User: How can a small helical protein hold on to a site that mixes greasy side chains, exposed backbone and scattered charges? The target is a bacterial phosphotyrosine protein phosphatase I domain-containing protein, and the binder is a 64-residue minibinder.

Target: MSKLLFICSRNKWRSLTAETVLNGVDGHEVRSAGTEPQARVRVTEGHIGWADVIFVMEKKHLRRMQEKFPHALSEKRVICLYIPDEYEYMNADLIQLLQAAVIEYMR

Starting binder: QKSLEELQAEARKVVREFYAAVEDMRENGTTKAGLREVRRLQKQIISLFRQIIAKEKEIEEANQ

Predicted starting complex, target first:
Amino acid sequence: MSKLLFICSRNKWRSLTAETVLNGVDGHEVRSAGTEPQARVRVTEGHIGWADVIFVMEKKHLRRMQEKFPHALSEKRVICLYIPDEYEYMNADLIQLLQAAVIEYMR
Amino acid sequence: QKSLEELQAEARKVVREFYAAVEDMRENGTTKAGLREVRRLQKQIISLFRQIIAKEKEIEEANQ
Repeated sequence: MSKLLFICSRNKWRSLTAETVLNGVDGHEVRSAGTEPQARVRVTEGHIGWADVIFVMEKKHLRRMQEKFPHALSEKRVICLYIPDEYEYMNADLIQLLQAAVIEYMR
Repeated sequence: QKSLEELQAEARKVVREFYAAVEDMRENGTTKAGLREVRRLQKQIISLFRQIIAKEKEIEEANQ
């Protein structure tokens, strides 16, 4: 059982899809947030502290988080998935990429 | 035409390669070649899972 945090820019599509489809699967807890001020849910130190592993969609998300939370991230495993901003919420191709990433990580 | 089992085995292999490419760039830095490889593997993952879904539907309809 792991606590997984998924991060994108606005927390409307990519990271929210991850939360929706993965939370509760195989006993994992999944939350999502965004790096931008206008995000649906903006990432906080609370999210970072809660997470066992953080998945970011792009390197810019990691850079933004490092700038804002340099101390909170120093001991956290952060994995960049390189999933571009090309997918709407619950897009079937996006779901497959997210599930593939989590399945392999948890092996 | 590939069987469902063959498609699933191929998908597992490509997923492992995708993870290895992501981990390599995490350890050794992001490169243009690494980004191209990751995106190529993502397209393969999508294609293979589309084929798996189509094959499952085909089998389900044959069993009705």

Reply: It has to cover the nonpolar surface while giving partners to the polar groups it shields from water. Here two binder helices lie across a patch built from the target's helices, strands and loops. Every structure and binding outcome discussed here is computed rather than measured. Each step is compared with the baseline, the best design up to that point.

User: Characterise the effect of Arg16Glu with Ile45Val on binding to the target.

Reply: Unfavourable: predicted binding suffers. In the starting binder, Arg16 on the first helix rests against the target's Glu104, and Ile45 on the second meets its Leu97. The variant cannot be placed reliably. An acid beside Glu104 may be repelled, and the shorter valine may cover Leu97 less well, but the two effects cannot be separated. Neither swap is kept.

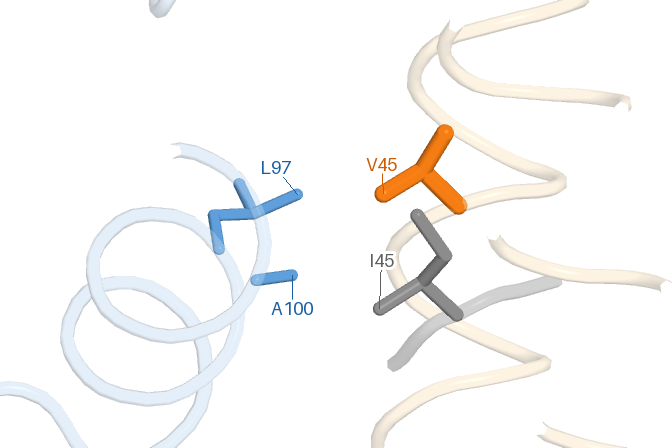
The Ile45Val swap near Leu97 and Ala100, with the old side chain gray, the new one orange and the target's residues blue. Only one of the repeated predictions is pictured each time, with dashes for its possible hydrogen bonds; some don't hold up in repeat predictions, and the text doesn't count them.

User: Label the Ile46Thr variant as gain, loss or neutral.

Reply: A predicted loss. Ile46, on the binder's second helix, lies against the target's Asp93 and Leu97, and with threonine no dependable binding arrangement emerges. A smaller, more polar side chain is probably a poorer partner for leucine, and isoleucine stays.

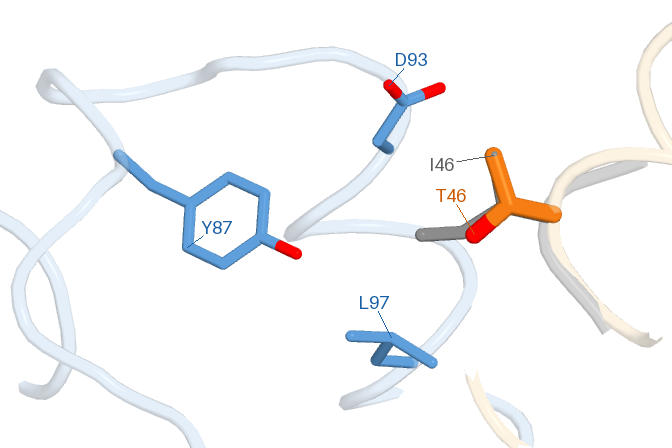
Ile46Thr laid onto the earlier design's pose, with target residues Tyr87, Asp93 and Leu97.

User: Does Ile46Tyr do anything to binding at all?

Reply: Yes, it is predicted to weaken it. The packing against the target's Asp93 and Leu97 again gives way to an uncertain pose. Since a small polar residue and a large aromatic one both fare worse, the spot seems to suit a medium-sized aliphatic side chain. The starting design remains the baseline.

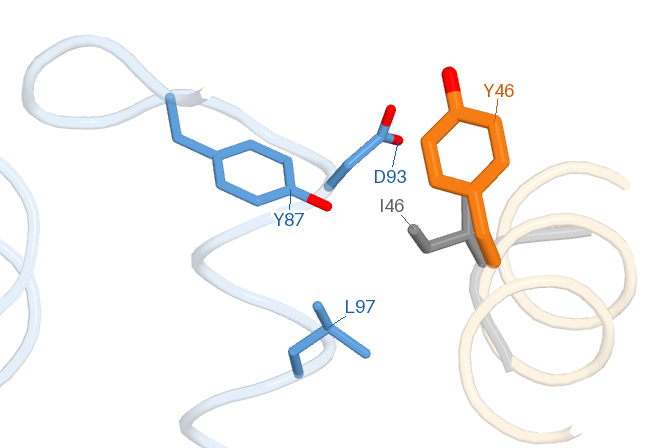
Ile46Tyr laid onto the earlier design's pose, with target residues Tyr87, Asp93 and Leu97.

User: What is the effect of Phe18Trp?

Reply: Strongly favourable: modelled binding improves greatly. Phe18, on the binder's first helix, only grazes the target's Leu81 and Ala101. Tryptophan settles against both, reaches Ile83 and Leu97, and hydrogen bonds to the backbone of Leu81. Its larger ring system presumably fills space that phenylalanine leaves open, and it brings an NH donor that phenylalanine lacks. This variant becomes the baseline.

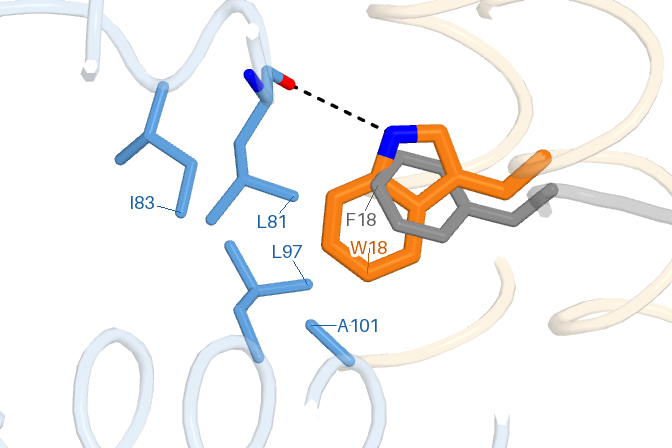
Phe18Trp among target residues Leu81, Ile83, Leu97 and Ala101.

User: Is Tyr19Leu with Gln42Phe a gain, a loss or neutral?

Reply: A large predicted loss. The binder's Tyr19 touches the target's Ile79, Ala101 and Glu104 and hydrogen bonds to the Ala101 backbone. Its Gln42 bonds to the target backbone at Leu81 and Tyr82 and leans on Leu97. Neither new side chain can form such bonds, which may be why the variant finds no reliable pose. Either swap could be responsible, and both are dropped.

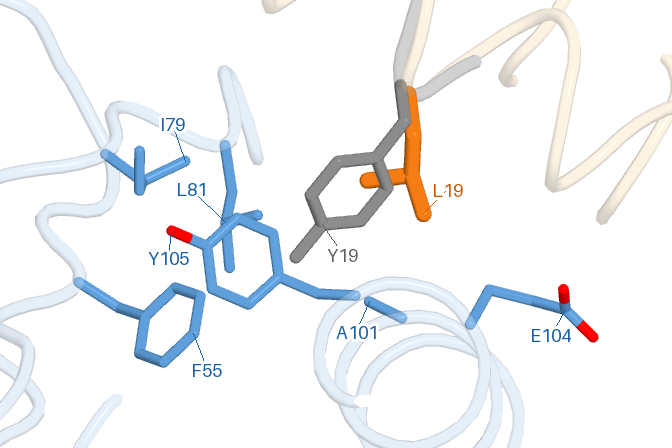
Tyr19Leu with nearby target residues, including Ile79, Ala101, Glu104 and Tyr105.

User: Does Glu23Asp change binding at all?

Reply: Yes, it sharply weakens predicted binding. The contacts do not explain this, since neither residue at this position in the binder's first helix touches the target consistently. Aspartate is less suited to helices than glutamate, so an effect on the fold is possible. Glu23 stays.

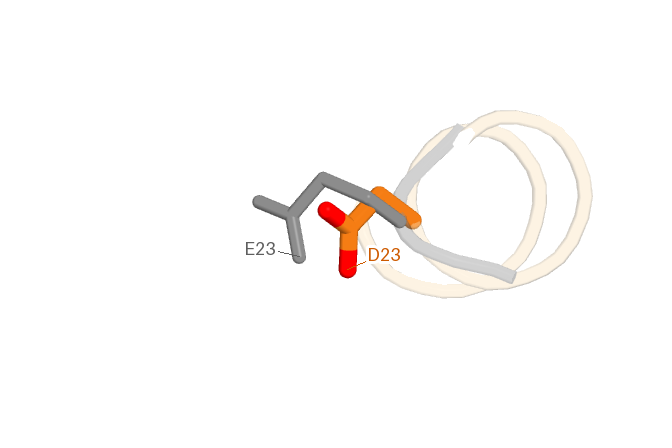
Glu23Asp, with no target residue close enough to be drawn.

User: Characterise Arg39Phe combined with Arg50His.

Reply: Very unfavourable: computed binding suffers badly. On the binder's second helix, Phe39 keeps arginine's contact with the target's Pro84 but gives up the salt bridge to Glu86. His50 replaces a salt bridge to the target's Asp93 with a hydrogen bond. Elsewhere, the binder's Trp18 loses its backbone bond and Arg16 leaves the target's Glu104, although binder Arg12 also moves away from the like charge of target Arg107. This pair alone cannot show which swap matters, and the baseline stands.

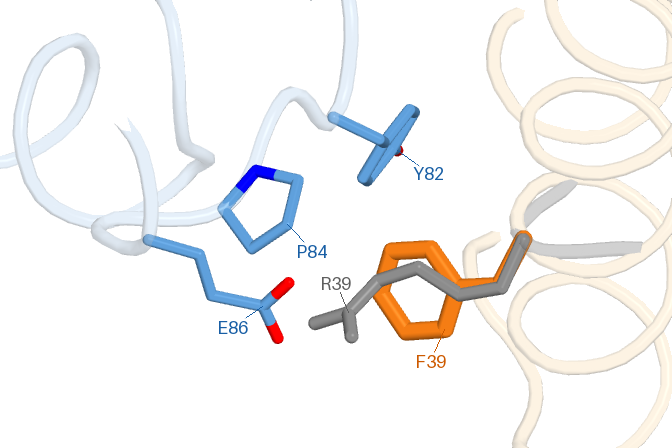
Arg39Phe beside target residues Tyr82, Pro84 and Glu86.

User: How would you label Arg50Glu?

Reply: A large loss in predicted binding. The binder's Arg50 forms a salt bridge with the target's Asp93, whereas glutamate puts a negative charge beside that acid. Turning attraction into repulsion is the likely cause, and the swap is set aside.

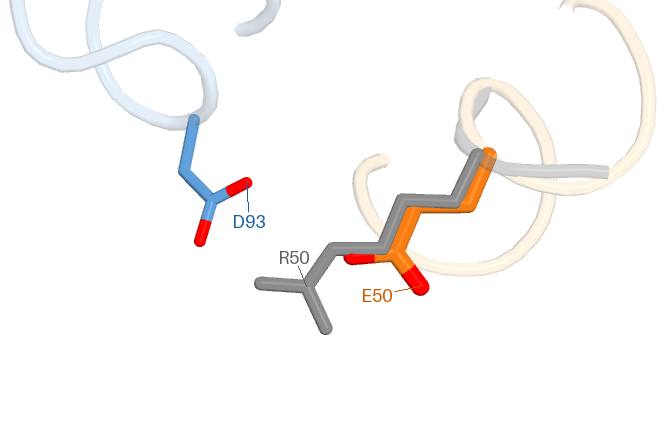
Arg50Glu beside the target's Asp93.

User: Does Val38Met make any difference?

Reply: Yes, binding is expected to weaken. Both side chains reach from the binder's second helix to the target's Tyr82, so the longer methionine finds no new partner. The binder's Arg16 also loses contact with the target's Glu104. Extra bulk might shift the way the binder sits, though that is tentative. Val38 is retained.

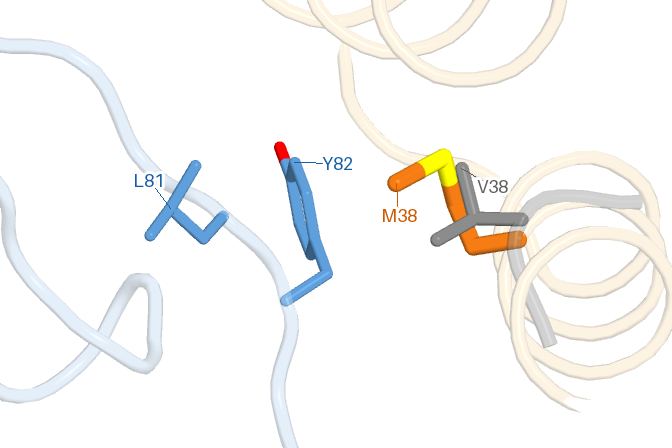
Val38Met near target residues Leu81 and Tyr82.

User: What effect do Val22Ala and Arg26Gln have together?

Reply: Favourable: predicted binding improves. Both lie on the binder's first helix. Ala22 touches the target's Tyr82, as valine does. Arg26 has no lasting contact, but Gln26 lies against the target's Leu62, hydrogen bonds to the backbone of Val78 and Cys80, and uses its own backbone to bond with Lys59 and Tyr82. Meanwhile, binder Tyr19 leaves target Glu104, and binder Val38 leaves target Tyr82. The smaller residues may let this end of the helix sit closer, but neither can take sole credit. Both join the baseline.

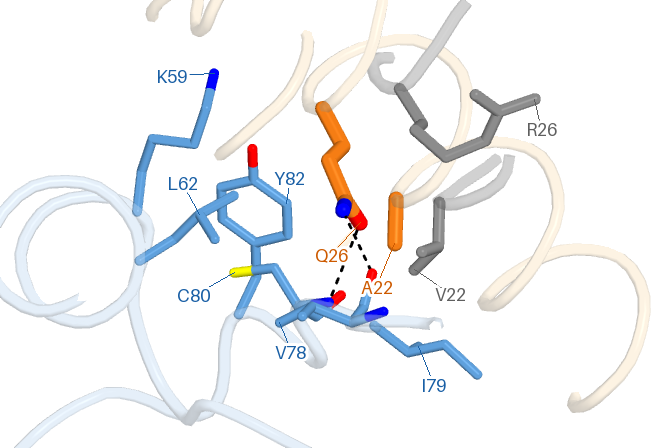
Arg26Gln and Val22Ala with target residues Lys59, Leu62, Val78, Ile79, Cys80 and Tyr82.

User: Gain, loss or neutral for Tyr19Trp?

Reply: Neutral, by the predictions. The binder's Tyr19 now touches the target's Ala101 and Tyr105 and bonds to the Ala101 backbone. Tryptophan gives up that bond while adding contact with Ile79 and Glu104. Binder Gln26 also reaches target Ile79, but binder Arg16 leaves Glu104 and approaches the target's positively charged Arg107. The gains and costs plausibly cancel, and tyrosine stays.

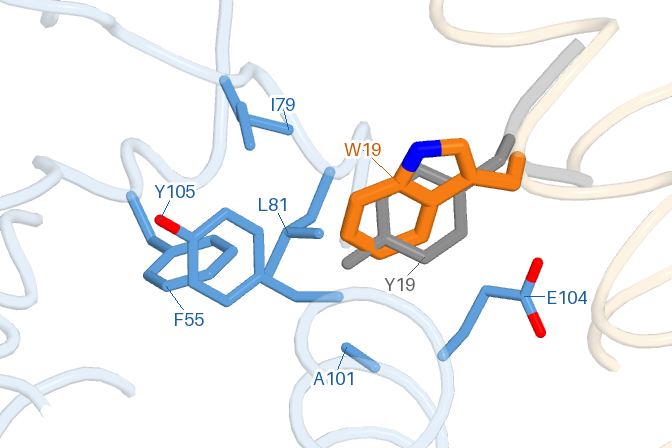
Tyr19Trp with nearby target residues, including Ile79, Ala101, Glu104 and Tyr105.

User: Does Ala9Lys with Gln26Glu do anything?

Reply: Not really, the pair is predicted to be neutral. Position 9, on the binder's first helix, has no persistent target contact with either residue. Glu26 trades glutamine's bonds to the target backbone for a salt bridge with Lys59 and still hydrogen bonds to Tyr82, while binder Tyr19 regains target Glu104. This looks like an even exchange, and neither swap is carried forward.

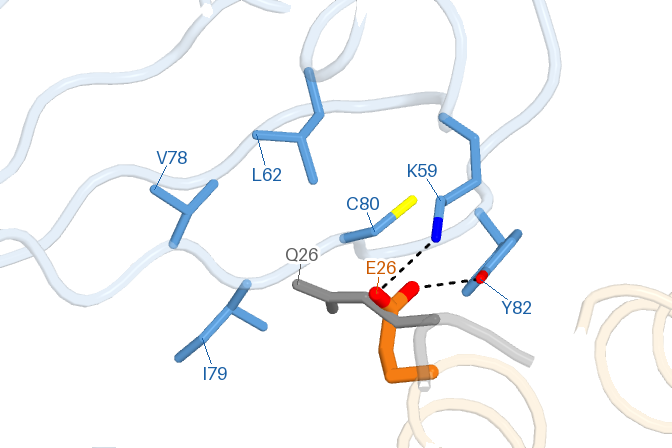
Gln26Glu with nearby target residues, including Lys59, Val78, Cys80 and Tyr82.

User: Characterise the effect of Arg50Lys.

Reply: Neutral: modelled binding is essentially unaltered. Lysine keeps the positive charge but only brushes the target's Asp93, where arginine forms a salt bridge. That suggests the bridge itself matters less than avoiding repulsion there. The baseline is unchanged.

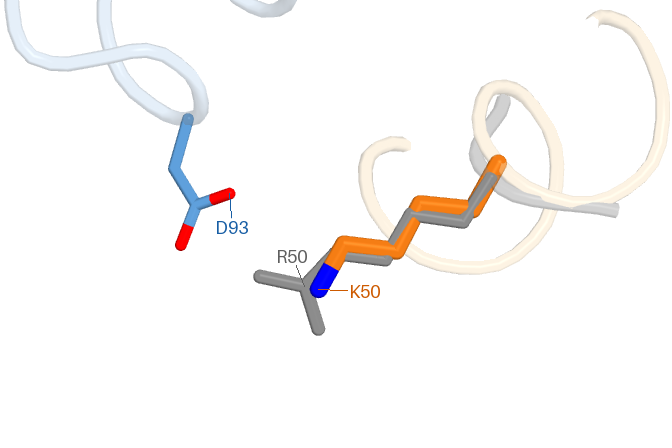
Arg50Lys beside the target's Asp93.

User: Which label fits Gln26Glu by itself?

Reply: Neutral in the predictions. Glutamate hydrogen bonds to the target's Tyr82 but lacks glutamine's contacts with Lys59, Leu62, Val78 and Cys80. The salt bridge seen alongside Ala9Lys does not appear, so it is a doubtful explanation for that step. Glutamine's wider network seems replaceable, although Gln26 stays in the baseline.

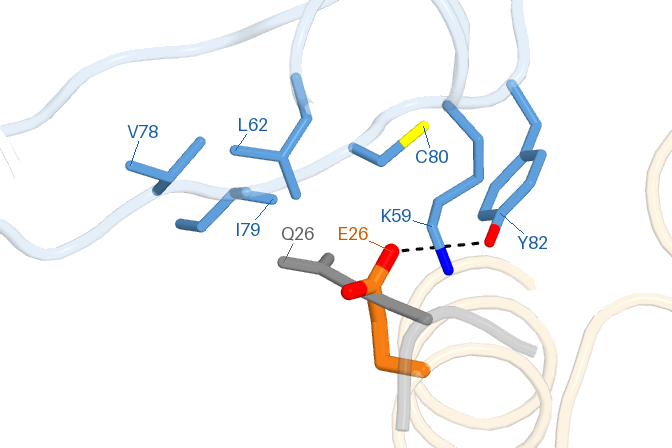
Gln26Glu near target residues including Lys59, Leu62 and Tyr82.

User: Does Gln26Glu affect binding when paired with Arg16Phe?

Reply: Yes, the pair greatly weakens predicted binding. The binder's Phe16 hardly reaches the target's Glu104, which arginine rests against, and its Glu26 makes only glancing contact with target Lys59 and Tyr82. Because Gln26Glu alone is neutral on this baseline, the cost points to Arg16Phe, by itself or in combination. A flexible, positive side chain probably suits the acidic neighbour better than an aromatic ring does. Both swaps are dropped.

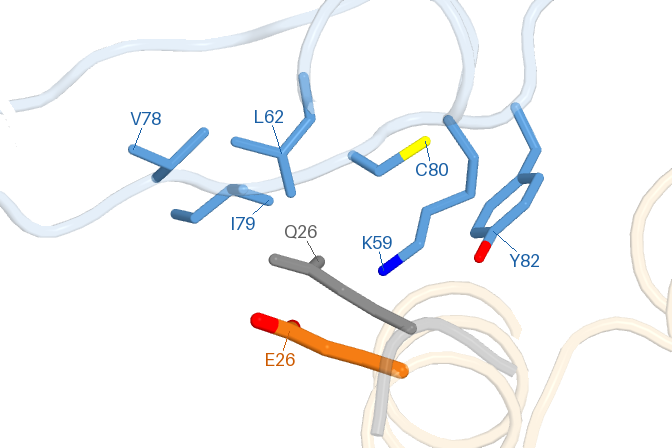
Gln26Glu with surrounding target residues, including Lys59, Cys80 and Tyr82.

User: What does Trp18Ala do to binding?

Reply: It is unfavourable: computed binding suffers. Alanine keeps neither tryptophan's packing against the target's Leu81, Ile83, Leu97 and Ala101 nor its backbone hydrogen bond. Binder Phe49 also loses target Ala100 and binder Arg16 nears target Arg107, though binder Gln26 picks up target Ile79. A methyl group is presumably too small to fill this hydrophobic space, and Trp18 stays.

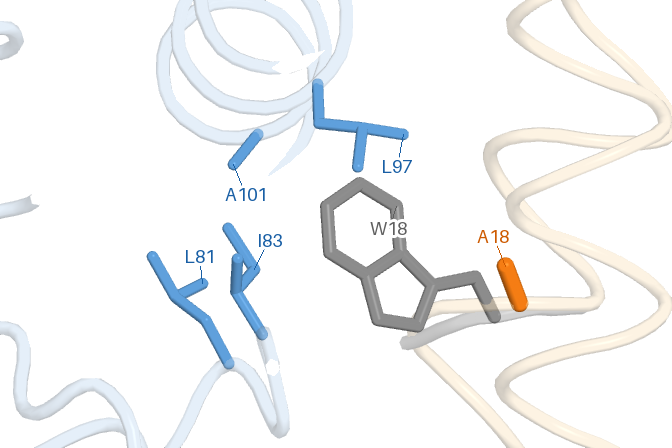
Trp18Ala among target residues Leu81, Ile83, Leu97 and Ala101.

User: Label Arg50His alone as gain, loss or neutral.

Reply: A predicted gain. Histidine hydrogen bonds to the target's Asp93 in place of arginine's salt bridge, and binder Tyr19 recovers its contact with target Glu104. A compact hydrogen bonding partner may fit here better than a long cation or a repelled acid. This also casts suspicion on Arg39Phe in the earlier pairing, although that step has a different baseline. His50 is carried forward.

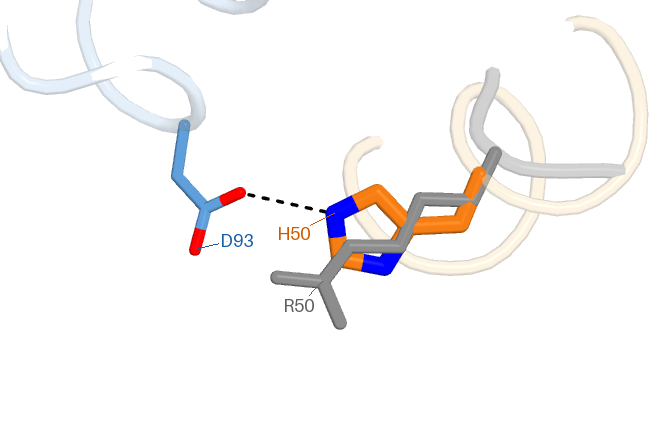
Arg50His beside the target's Asp93.

User: Which design ranks best overall?

Reply: The one carrying Phe18Trp, Val22Ala, Arg26Gln and Arg50His. It is predicted to bind far better than the start, with a confidently modelled interface.

Final binder: QKSLEELQAEARKVVREWYAAAEDMQENGTTKAGLREVRRLQKQIISLFHQIIAKEKEIEEANQ

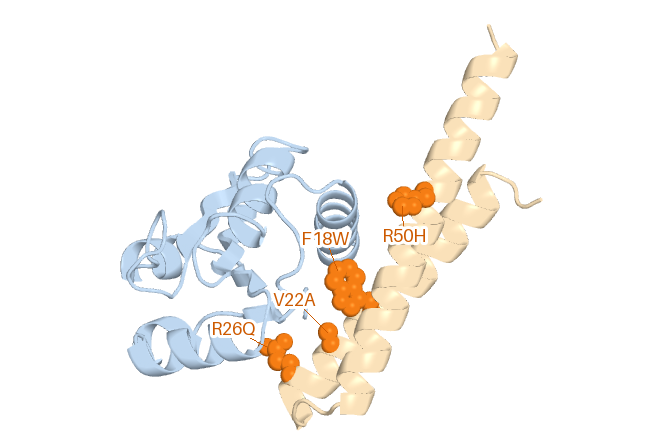
The whole final complex, with the target pale blue, the binder pale orange and the side chains that differ from the start as orange spheres.

User: What does this target want from a binder?

Reply: The predictions favor a hydrophobic centre supported by hydrogen bonds to the target's backbone. Tryptophan at binder position 18 supplies both, covering the target's Leu81, Ile83, Leu97 and Ala101. Around it, the binder's Ile45 and Ile46 meet target Leu97, while its Val15 and Phe49 meet target Ala100. Binder position 19 accepts tyrosine or tryptophan, and Gln42 offers further backbone bonds, though its contribution is not isolated.

At the edges, the predictions favor alanine at binder position 22 together with glutamine or glutamate at 26, near the target's Tyr82. They also favor complementary partners for the target's acids: binder Arg16 by Glu104, His50 by Asp93 and probably Arg39 by Glu86.

In the binder, they argue against an acid at 50, threonine or tyrosine at 46, methionine at 38, alanine at 18, and removing the hydrogen bonding groups at 19 and 42 together. Glutamate or phenylalanine at 16 is also suspect. Aspartate at 23 is strongly disfavored despite having no steady contact, so positions outside the interface need care as well.